Substitutions in a minibinder designed against 2-C-methyl-D-erythritol 4-phosphate cytidylyltransferase

The target was 2-C-methyl-D-erythritol 4-phosphate cytidylyltransferase from Amycolatopsis.

Target sequence: MKHVALLVADTSQGALASLRGEALLTHAVRGLIDSGCVDLTIVLDSDRRLAESESAVRAVPGAAQRYRVFSGCADRSESLRRALHVVTPTRSEVLVVHEATRARTPASLVEAVVAAVRDGAPAAVPVLPMTDTVKLVDGAARITGTSDRTRLRTLQTPMAFHADLREELAEHGPERLLDRLGAAVRLVDGHPDAGRLASEFELALAEAALAEAGGKR

Starting binder, the first reference: MELISESKIQLMKLALAEVTGDPEFLNPKDEDIDLEDLKKKYDKKSKKISFEERLTKIIQKRYKAGLIDENEFKALQSIVNGQDNIYEIKN

The two are predicted to dock like this:
């Protein structure tokens, strides 16, 4: 199997936060494995919490020999670049870039972006509609106009890339690579549960929602 | 050229009005606003709580008061955190 996930774990405060008694990183790895379309998960972690990140990933049933925890740095794009140059999957077809704090991401969203790339897209990304007015800001921090929001979206992860783009992904990072690919990028419908859990308040809302729904872990 | 949501601009005005006690900060039209000047004015008035922390407290208070729903809160929190990742569709 030829699909590799690069999972960014910001361990400084985010990815090791607890949801329903498990780290967000644990939830994210489980979601990738449960999708059935990721063969190897490379977790990008800071040196300060490597043992904790390893423990969180090991907690996932079925993760054995299907993950590696890799030391990253504070810059997310630089961490991806280093991982792509150091860890060389033998024969990859799809590369998935994902964020551990999007811990409730449905497995179906992972499946959707991987499928789009296997169907011929060079890259696929989930998007949500823009519901707010968006203003243009110049280099002097002044508001200079209104952008047409019908042409705007909010990006989510997981993002999928054809493995032939590995060098470009390493050089530019995922967002700039999407810009460079332009109209060739496949946009898939995003999901409200693929939002980041970035604060204690957001974690509390997620806890309450899971308790109300009778909670799957 | 960069992008900013209208909601973030309005939250910044609210934060300034709140910490200064001066409702005149709600009045400027968007085209009259210098975003760095707003941040500097906020930083002069509040040394303990960052601008971004204040914006977060405002949206939490509005959610708790029933003025915004959960989906609105999540969208605003992403905007405040700079995590809204705005993407322009290519033709």

All structures and binding changes described here were computed predictions, not measurements.

Variant 1. The binder received aspartate in place of both Ile4 and Tyr87, phenylalanine in place of Leu35 and glutamine in place of Ile86. On the target, Ile4 had touched Lys135 and Val137; Leu35, Val137, Ala141 and Ile143; Ile86, Met130, Val134 and Leu152; and Tyr87, Arg153, Leu155 and Leu187. Versus the reference, the variant was predicted to bind far worse, with no reliable pose. Polar groups probably suited these largely hydrophobic patches poorly, although no substitution was tested alone.

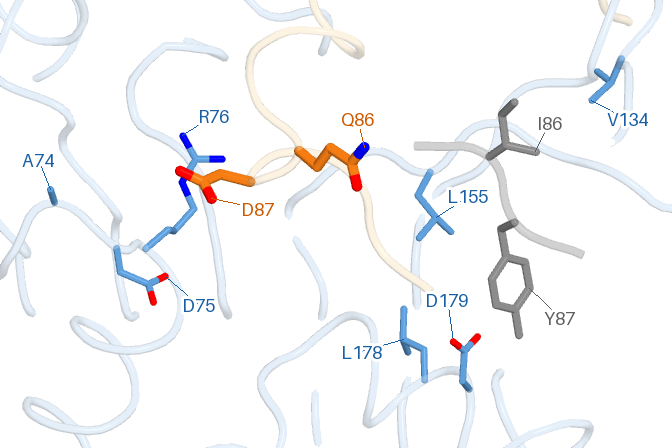
Aspartate in place of Tyr87 and glutamine in place of Ile86, overlaid on the reference pose (old side chains gray, new orange), with target residues including Val134 and Leu155 (blue). The close-ups each come from a single predicted structure, whose polar contacts are dashed; some don't hold up in repeat predictions, and the text doesn't count them.

Variant 2. The binder carried valine in place of Glu2 and phenylalanine in place of Asp30. Glu2 had made a backbone hydrogen bond with target Val137, while Asp30 had touched target Ile143 and formed a salt bridge with Lys135. The predicted outcome was a greatly destabilized complex, and the binder could not be placed with confidence. Loss of the salt bridge was one plausible cause.

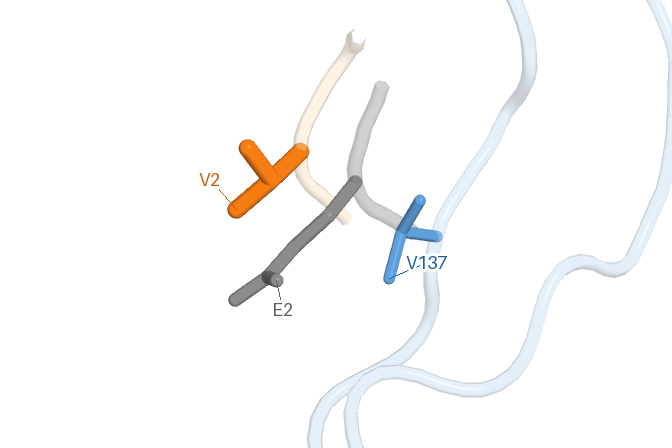
Valine in place of Glu2, with target Val137.

Variant 3. Glutamate in place of Ile4 was combined with serine in place of Asp30. Both original residues had contacted target Lys135, with Ile4 also touching Val137 and Asp30 touching Ile143. In essence, the pair sharply reduced predicted binding and left no dependable pose. The likely costs were a charge on a nonpolar contact and, again, removal of the salt bridge.

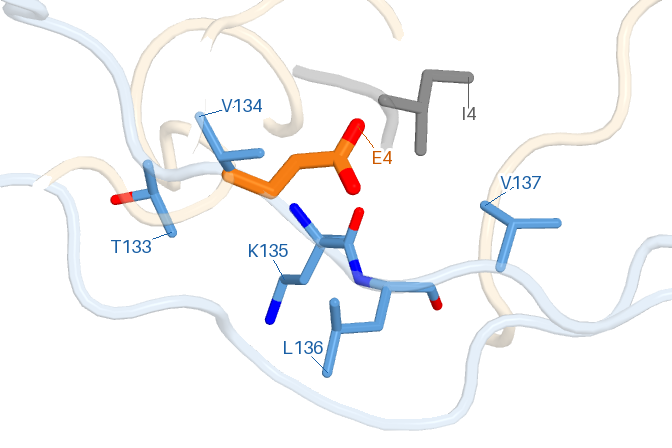
Glutamate in place of Ile4, overlaid on the reference pose beside target Thr133 to Val137.

Variant 4. The binder had isoleucine in place of Leu3, lysine in place of Ile33, tyrosine in place of Phe73 and arginine in place of Tyr87. On the target, Leu3 had rested against Val134; Ile33 against Ile143; Phe73 against Phe201 and Leu205; and Tyr87 against Leu155 and Leu187. Judged against the reference, the set conferred greatly diminished predicted binding. No trustworthy pose emerged, but placing two positive charges at hydrophobic contacts may have contributed.

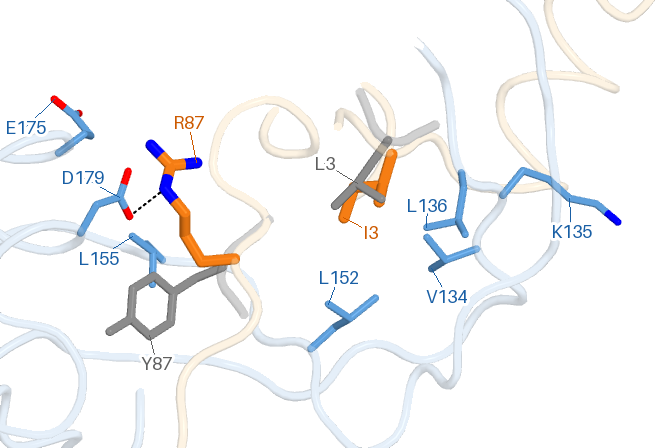
Arginine in place of Tyr87 and isoleucine in place of Leu3, with target residues including Val134 and Leu155.

Variant 5. Tyrosine in place of Ile86 accompanied glutamine in place of Asn91. Ile86, in the binder's second strand, had contacted target Met130, Val134 and Leu152, whereas the terminal Asn91 had only grazed Arg151 and Ala183. The variant was expected to bind about as strongly as the reference and was not retained. Tyr86 kept the Met130 and Val134 contacts, binder Leu3 took over Leu152, and binder Ile4 stopped packing against target Lys135. The patch apparently accommodated a large aromatic side chain.

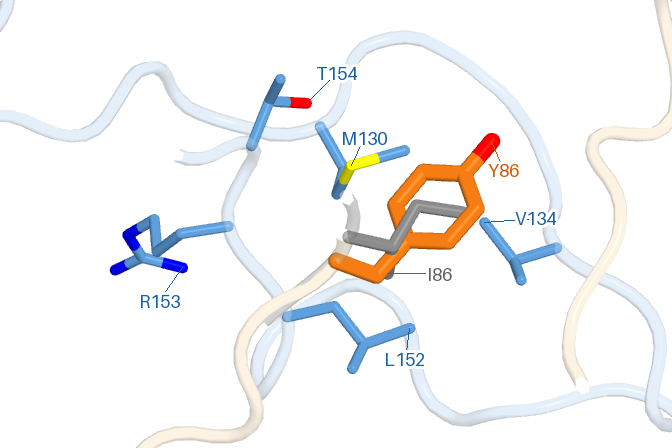
Tyrosine in place of Ile86, with target residues including Met130, Val134 and Leu152.

Variant 6. The binder received glutamine in place of Glu6, glutamate in place of Asp84, threonine in place of Ile86 and tyrosine in place of Ile89. Glu6 and Ile89 had made backbone hydrogen bonds with target Thr133 and Arg151, respectively. Asp84 had brushed target Thr154 and Leu155, and Ile86 had covered the Met130 patch. Versus the reference, predicted binding was far worse, and the pose was uncertain. The smaller, more polar threonine may have weakened packing, but its effect could not be separated from the others.

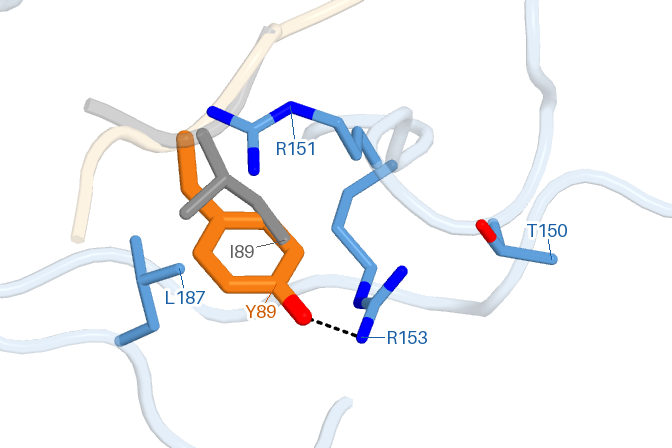
Tyrosine in place of Ile89, with target Thr150, Arg151, Arg153 and Leu187.

Variant 7. Leucine in place of Glu36 was paired with lysine in place of Gln60. These helical binder residues had touched target Ala141 and Phe201, respectively. The computed outcome was an essentially unchanged complex, so the starting design remained the reference. Both new residues kept the same partners, suggesting that these contacts tolerated different side-chain chemistries.

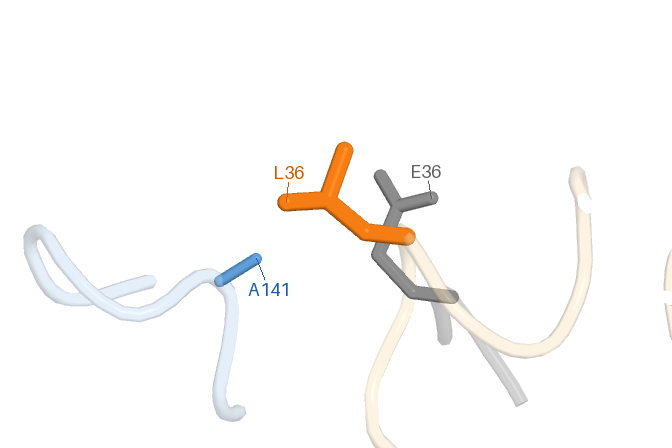
Leucine in place of Glu36, with target Ala141.

Variant 8. The binder carried glutamine in place of Met1, arginine in place of Glu2, phenylalanine in place of Leu3 and glutamate in place of Gln60. On the target, Met1 had lain along Leu136 to Asp138, Glu2 had paired with Val137, Leu3 had touched Val134, and Gln60 had touched Phe201. The net effect was to boost predicted binding, and this variant became the reference. Phe3 reached target Leu136, Ser147 and Leu152 as well as Val134. Arg2 and Glu60 preserved the earlier contacts, while Gln1 made little contact and binder Ile4 lost its packing against target Lys135. The broader reach of the aromatic ring was a plausible, though unisolated, source of the gain.

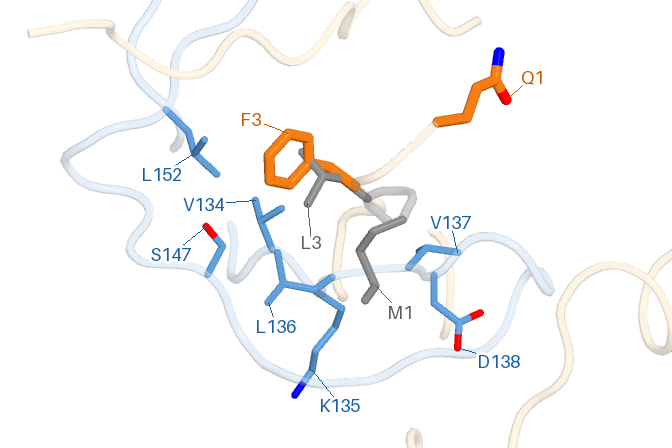
Phenylalanine in place of Leu3 and glutamine in place of Met1, with target Val134 to Asp138, Ser147 and Leu152.

Variant 9. Aspartate in place of Glu36 accompanied methionine in place of Gln77. The original residues had rested against target Ala141 and Glu202, respectively. The variant was expected to bind more strongly and became the reference. Both contacts persisted, and binder Phe73 now also touched target Glu202. Packing along the binder's fifth helix may have tightened, although the contacts explained little of the gain.

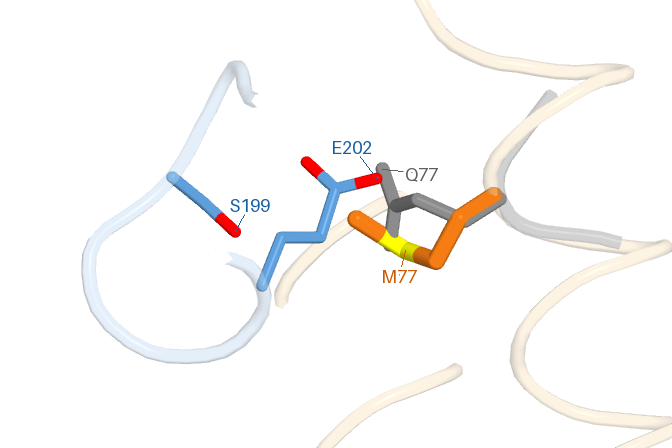
Methionine in place of Gln77, with target Ser199 and Glu202.

Variant 10. The binder had methionine in place of Glu6 and valine in place of Ile86. Glu6 had packed and paired with target Thr133, and Ile86 had contacted target Met130 and Leu152. Versus the reference, the variant was modelled to bind far worse, without a credible pose. Valine, like threonine, may have been too short for this patch, but both were tested alongside a change at Glu6, which could equally have mattered.

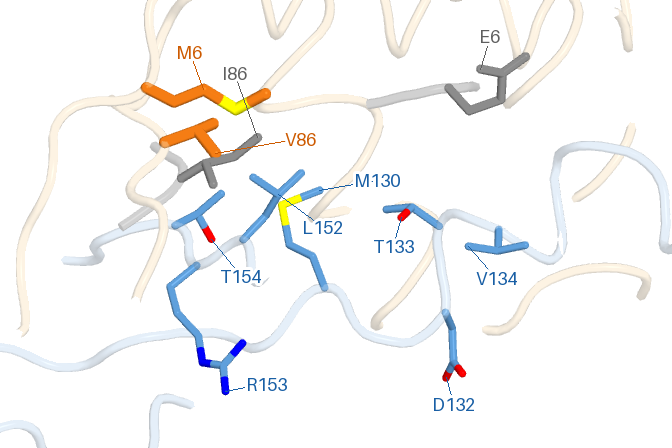
Valine in place of Ile86 and methionine in place of Glu6, with target residues including Met130, Thr133 and Leu152.

Variant 11. Two binder loops were altered, with phenylalanine in place of Ile33 and isoleucine in place of Asn85. Ile33 had touched target Ile143, and Asn85 had paired with the backbone of target Leu155. The predicted outcome was a destabilized complex, and the pair was dropped. Those contacts survived and Ile85 reached target Glu175, but binder Asp30 lost its salt bridge to Lys135 and its contact with Ile143. Binder Ile79 also left target Asp132, and binder Lys74 approached the like-charged target Arg104. These indirect changes probably outweighed the added contact.

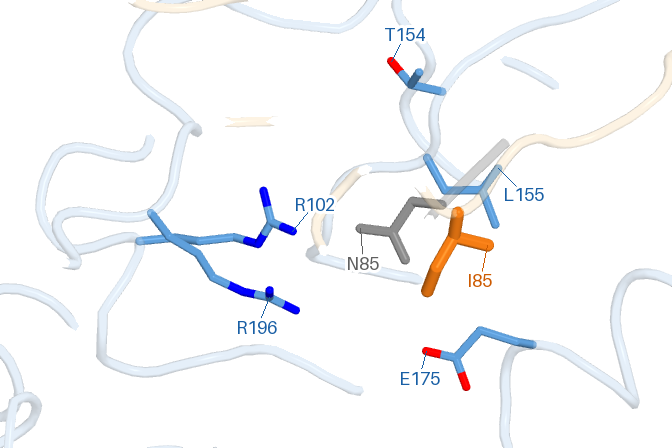
Isoleucine in place of Asn85, with target residues including Leu155 and Glu175.

Variant 12. The binder received asparagine in place of both Asp34 and Gly82. Asp34, in a loop, had formed a salt bridge with target Arg142, whereas Gly82, in the fifth helix, had lacked a consistent partner. Judged against the reference, the pair conferred improved predicted binding and was carried forward. Asn34 exchanged the salt bridge for a hydrogen bond to the backbone of target Ala140 and contact with Ala141. Asn82 hydrogen-bonded to target Arg102 and touched Thr154. Together, these interactions apparently more than repaid the lost salt bridge and the lost packing of binder Ser5 against target Asp132.

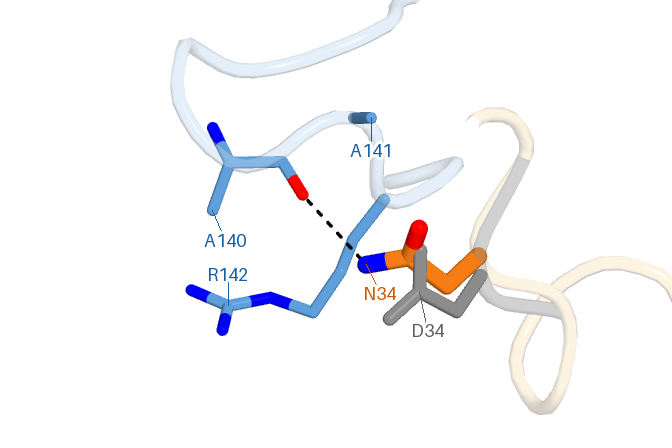
Asparagine in place of Asp34, with target Ala140, Ala141 and Arg142.

Variant 13. Glutamine in place of Leu14 was combined with methionine in place of Leu55, at helical binder positions with no persistent target contact. The variant was expected to bind about as strongly and was not adopted. Neither new residue engaged the target, which probably explained the result. Elsewhere, binder Ser5 regained contact with target Asp132, and binder Asn82 left target Thr154.

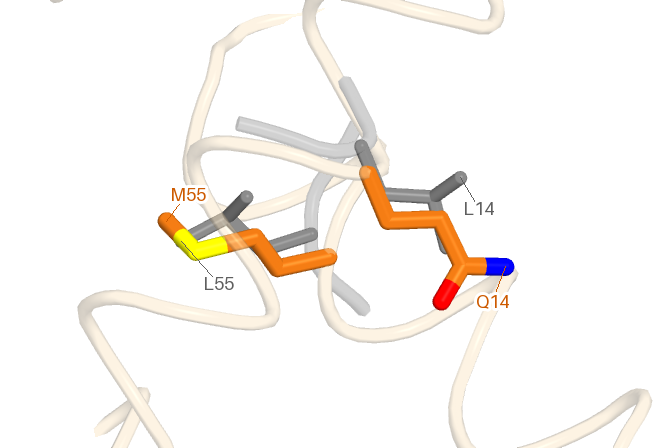
Glutamine in place of Leu14 and methionine in place of Leu55, with no target residue near enough to show.

Variant 14. The binder carried threonine in place of Ser7, leucine in place of Asp36, glutamine in place of Glu60 and proline in place of Tyr63. Ser7 and Glu60 had hydrogen-bonded to target Asp132 and Ser199, respectively; Asp36 had touched Ala141; and Glu60 and Tyr63 had lain against Phe201. In essence, the set greatly reduced predicted binding and was discarded. Thr7 and Leu36 kept their contacts, but Gln60 only grazed Ser199, and binder residues 60, 63 and 64 all lost target Phe201. Binder Phe73 also lost target Leu205. Proline, which removed an aromatic ring and may have distorted the fourth helix, was a likely contributor.

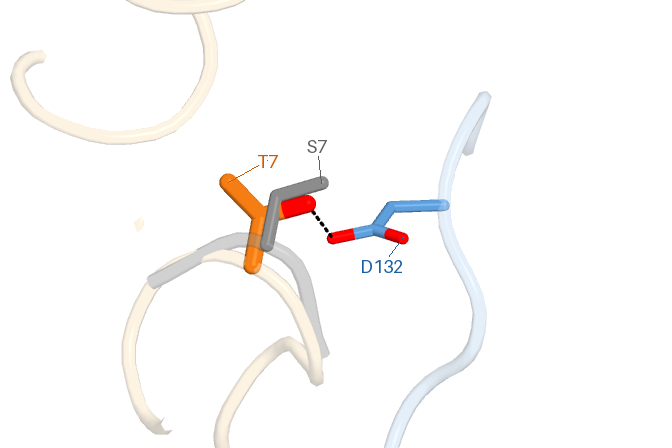
Threonine in place of Ser7, with target Asp132.

Variant 15. Glutamate in place of Asn81 accompanied aspartate in place of Asn91. Asn81 had hydrogen-bonded to target Glu202 and, through its backbone, Arg196, while Asn91 had skimmed Arg151 and Ala183. Judged against the reference, the pair conferred no clear change in predicted binding and was not kept. Asp91 gained a salt bridge with target Arg151. Glu81 retained the Arg196 bond and touched target Ala198 but faced the like-charged Glu202, and binder Asn82 lost its bond to target Arg102. Gains and losses may have cancelled.

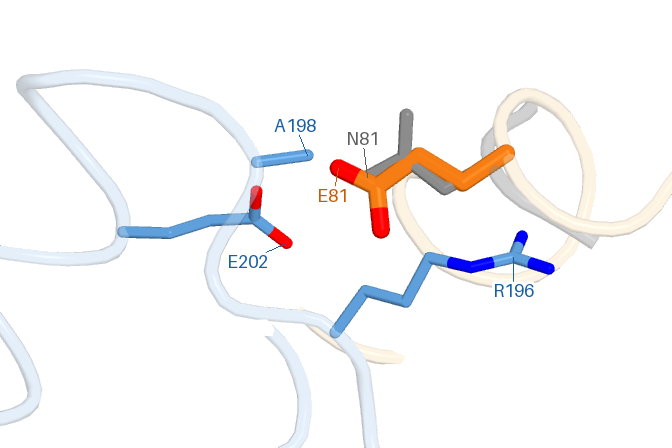
Glutamate in place of Asn81, with target Arg196, Ala198 and Glu202.

Variant 16. The binder had valine in place of both Leu35 and Glu88, leucine in place of Asp36 and methionine in place of Glu60. On the target, Leu35 had contacted Val137 and Ala141; Asp36, Ala141; Glu60, Ser199 and Phe201; and Glu88, Leu152. The variant was expected to bind much less strongly and was set aside. Val35 packed against target Ile143 instead of Val137, Met60 made no lasting contact, and binder Lys64 lost target Phe201, while Leu36 and Val88 kept their partners. The losses probably outweighed new bonds from binder Glu6 and Ile33 to target Lys135 and Ile143.

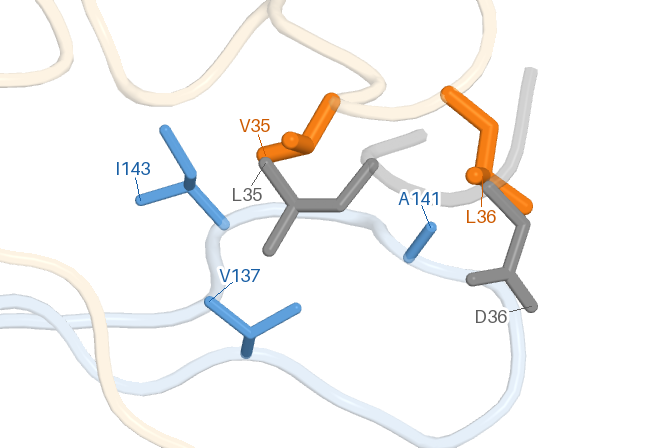
Valine in place of Leu35 and leucine in place of Asp36, with target Val137, Ala141 and Ile143.

The best design was variant 12, which also carried the substitutions of variants 8 and 9. It was predicted to bind far better than the starting binder, with a confidently modelled interface.

Final sequence: QRFISESKIQLMKLALAEVTGDPEFLNPKDEDINLDDLKKKYDKKSKKISFEERLTKIIEKRYKAGLIDENEFKALMSIVNNQDNIYEIKN

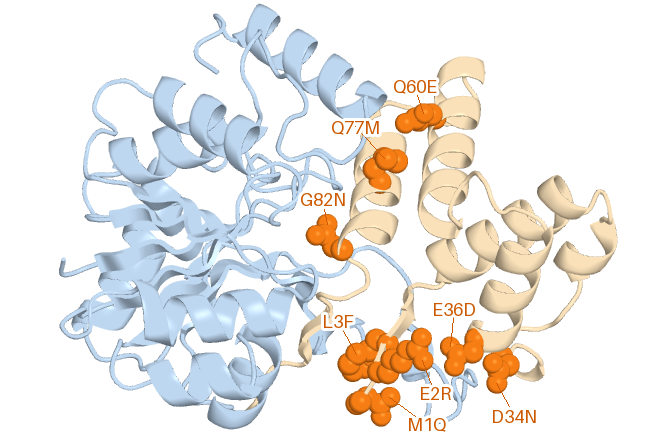
The final complex, with the target pale blue, the binder pale orange and side chains that differ from the start as orange spheres.

The predictions favored a binder whose two strands and adjoining residues paired with the target backbone along Thr133 to Val137 and Arg151 to Leu155, supported by large hydrophobic side chains. Binder Phe3 and Ile86 shared the target surface around Met130, Val134 and Leu152, with tyrosine tolerated at position 86. Binder Ile4 and Leu35 covered target Val137, Ile33 met Ile143, and Tyr87 lay against Leu155 and Leu187. At the target helix bearing Phe201, Glu202 and Leu205, the preferred arrangement had intact binder helices presenting aromatic Tyr63 and Phe73 alongside Glu60, Lys64 and Met77. Favored polar contacts joined binder Asp30 to target Lys135, and binder Asn34, Asn81 and Asn82 to target Ala140, Glu202 and Arg102, respectively.

The predictions disfavored variants with charges at binder positions 4, 33 or 87, small or polar aliphatic residues at 86, loss of Asp30 or Glu6, or proline at 63. Because every variant combined substitutions, these preferences for individual positions remained inferences.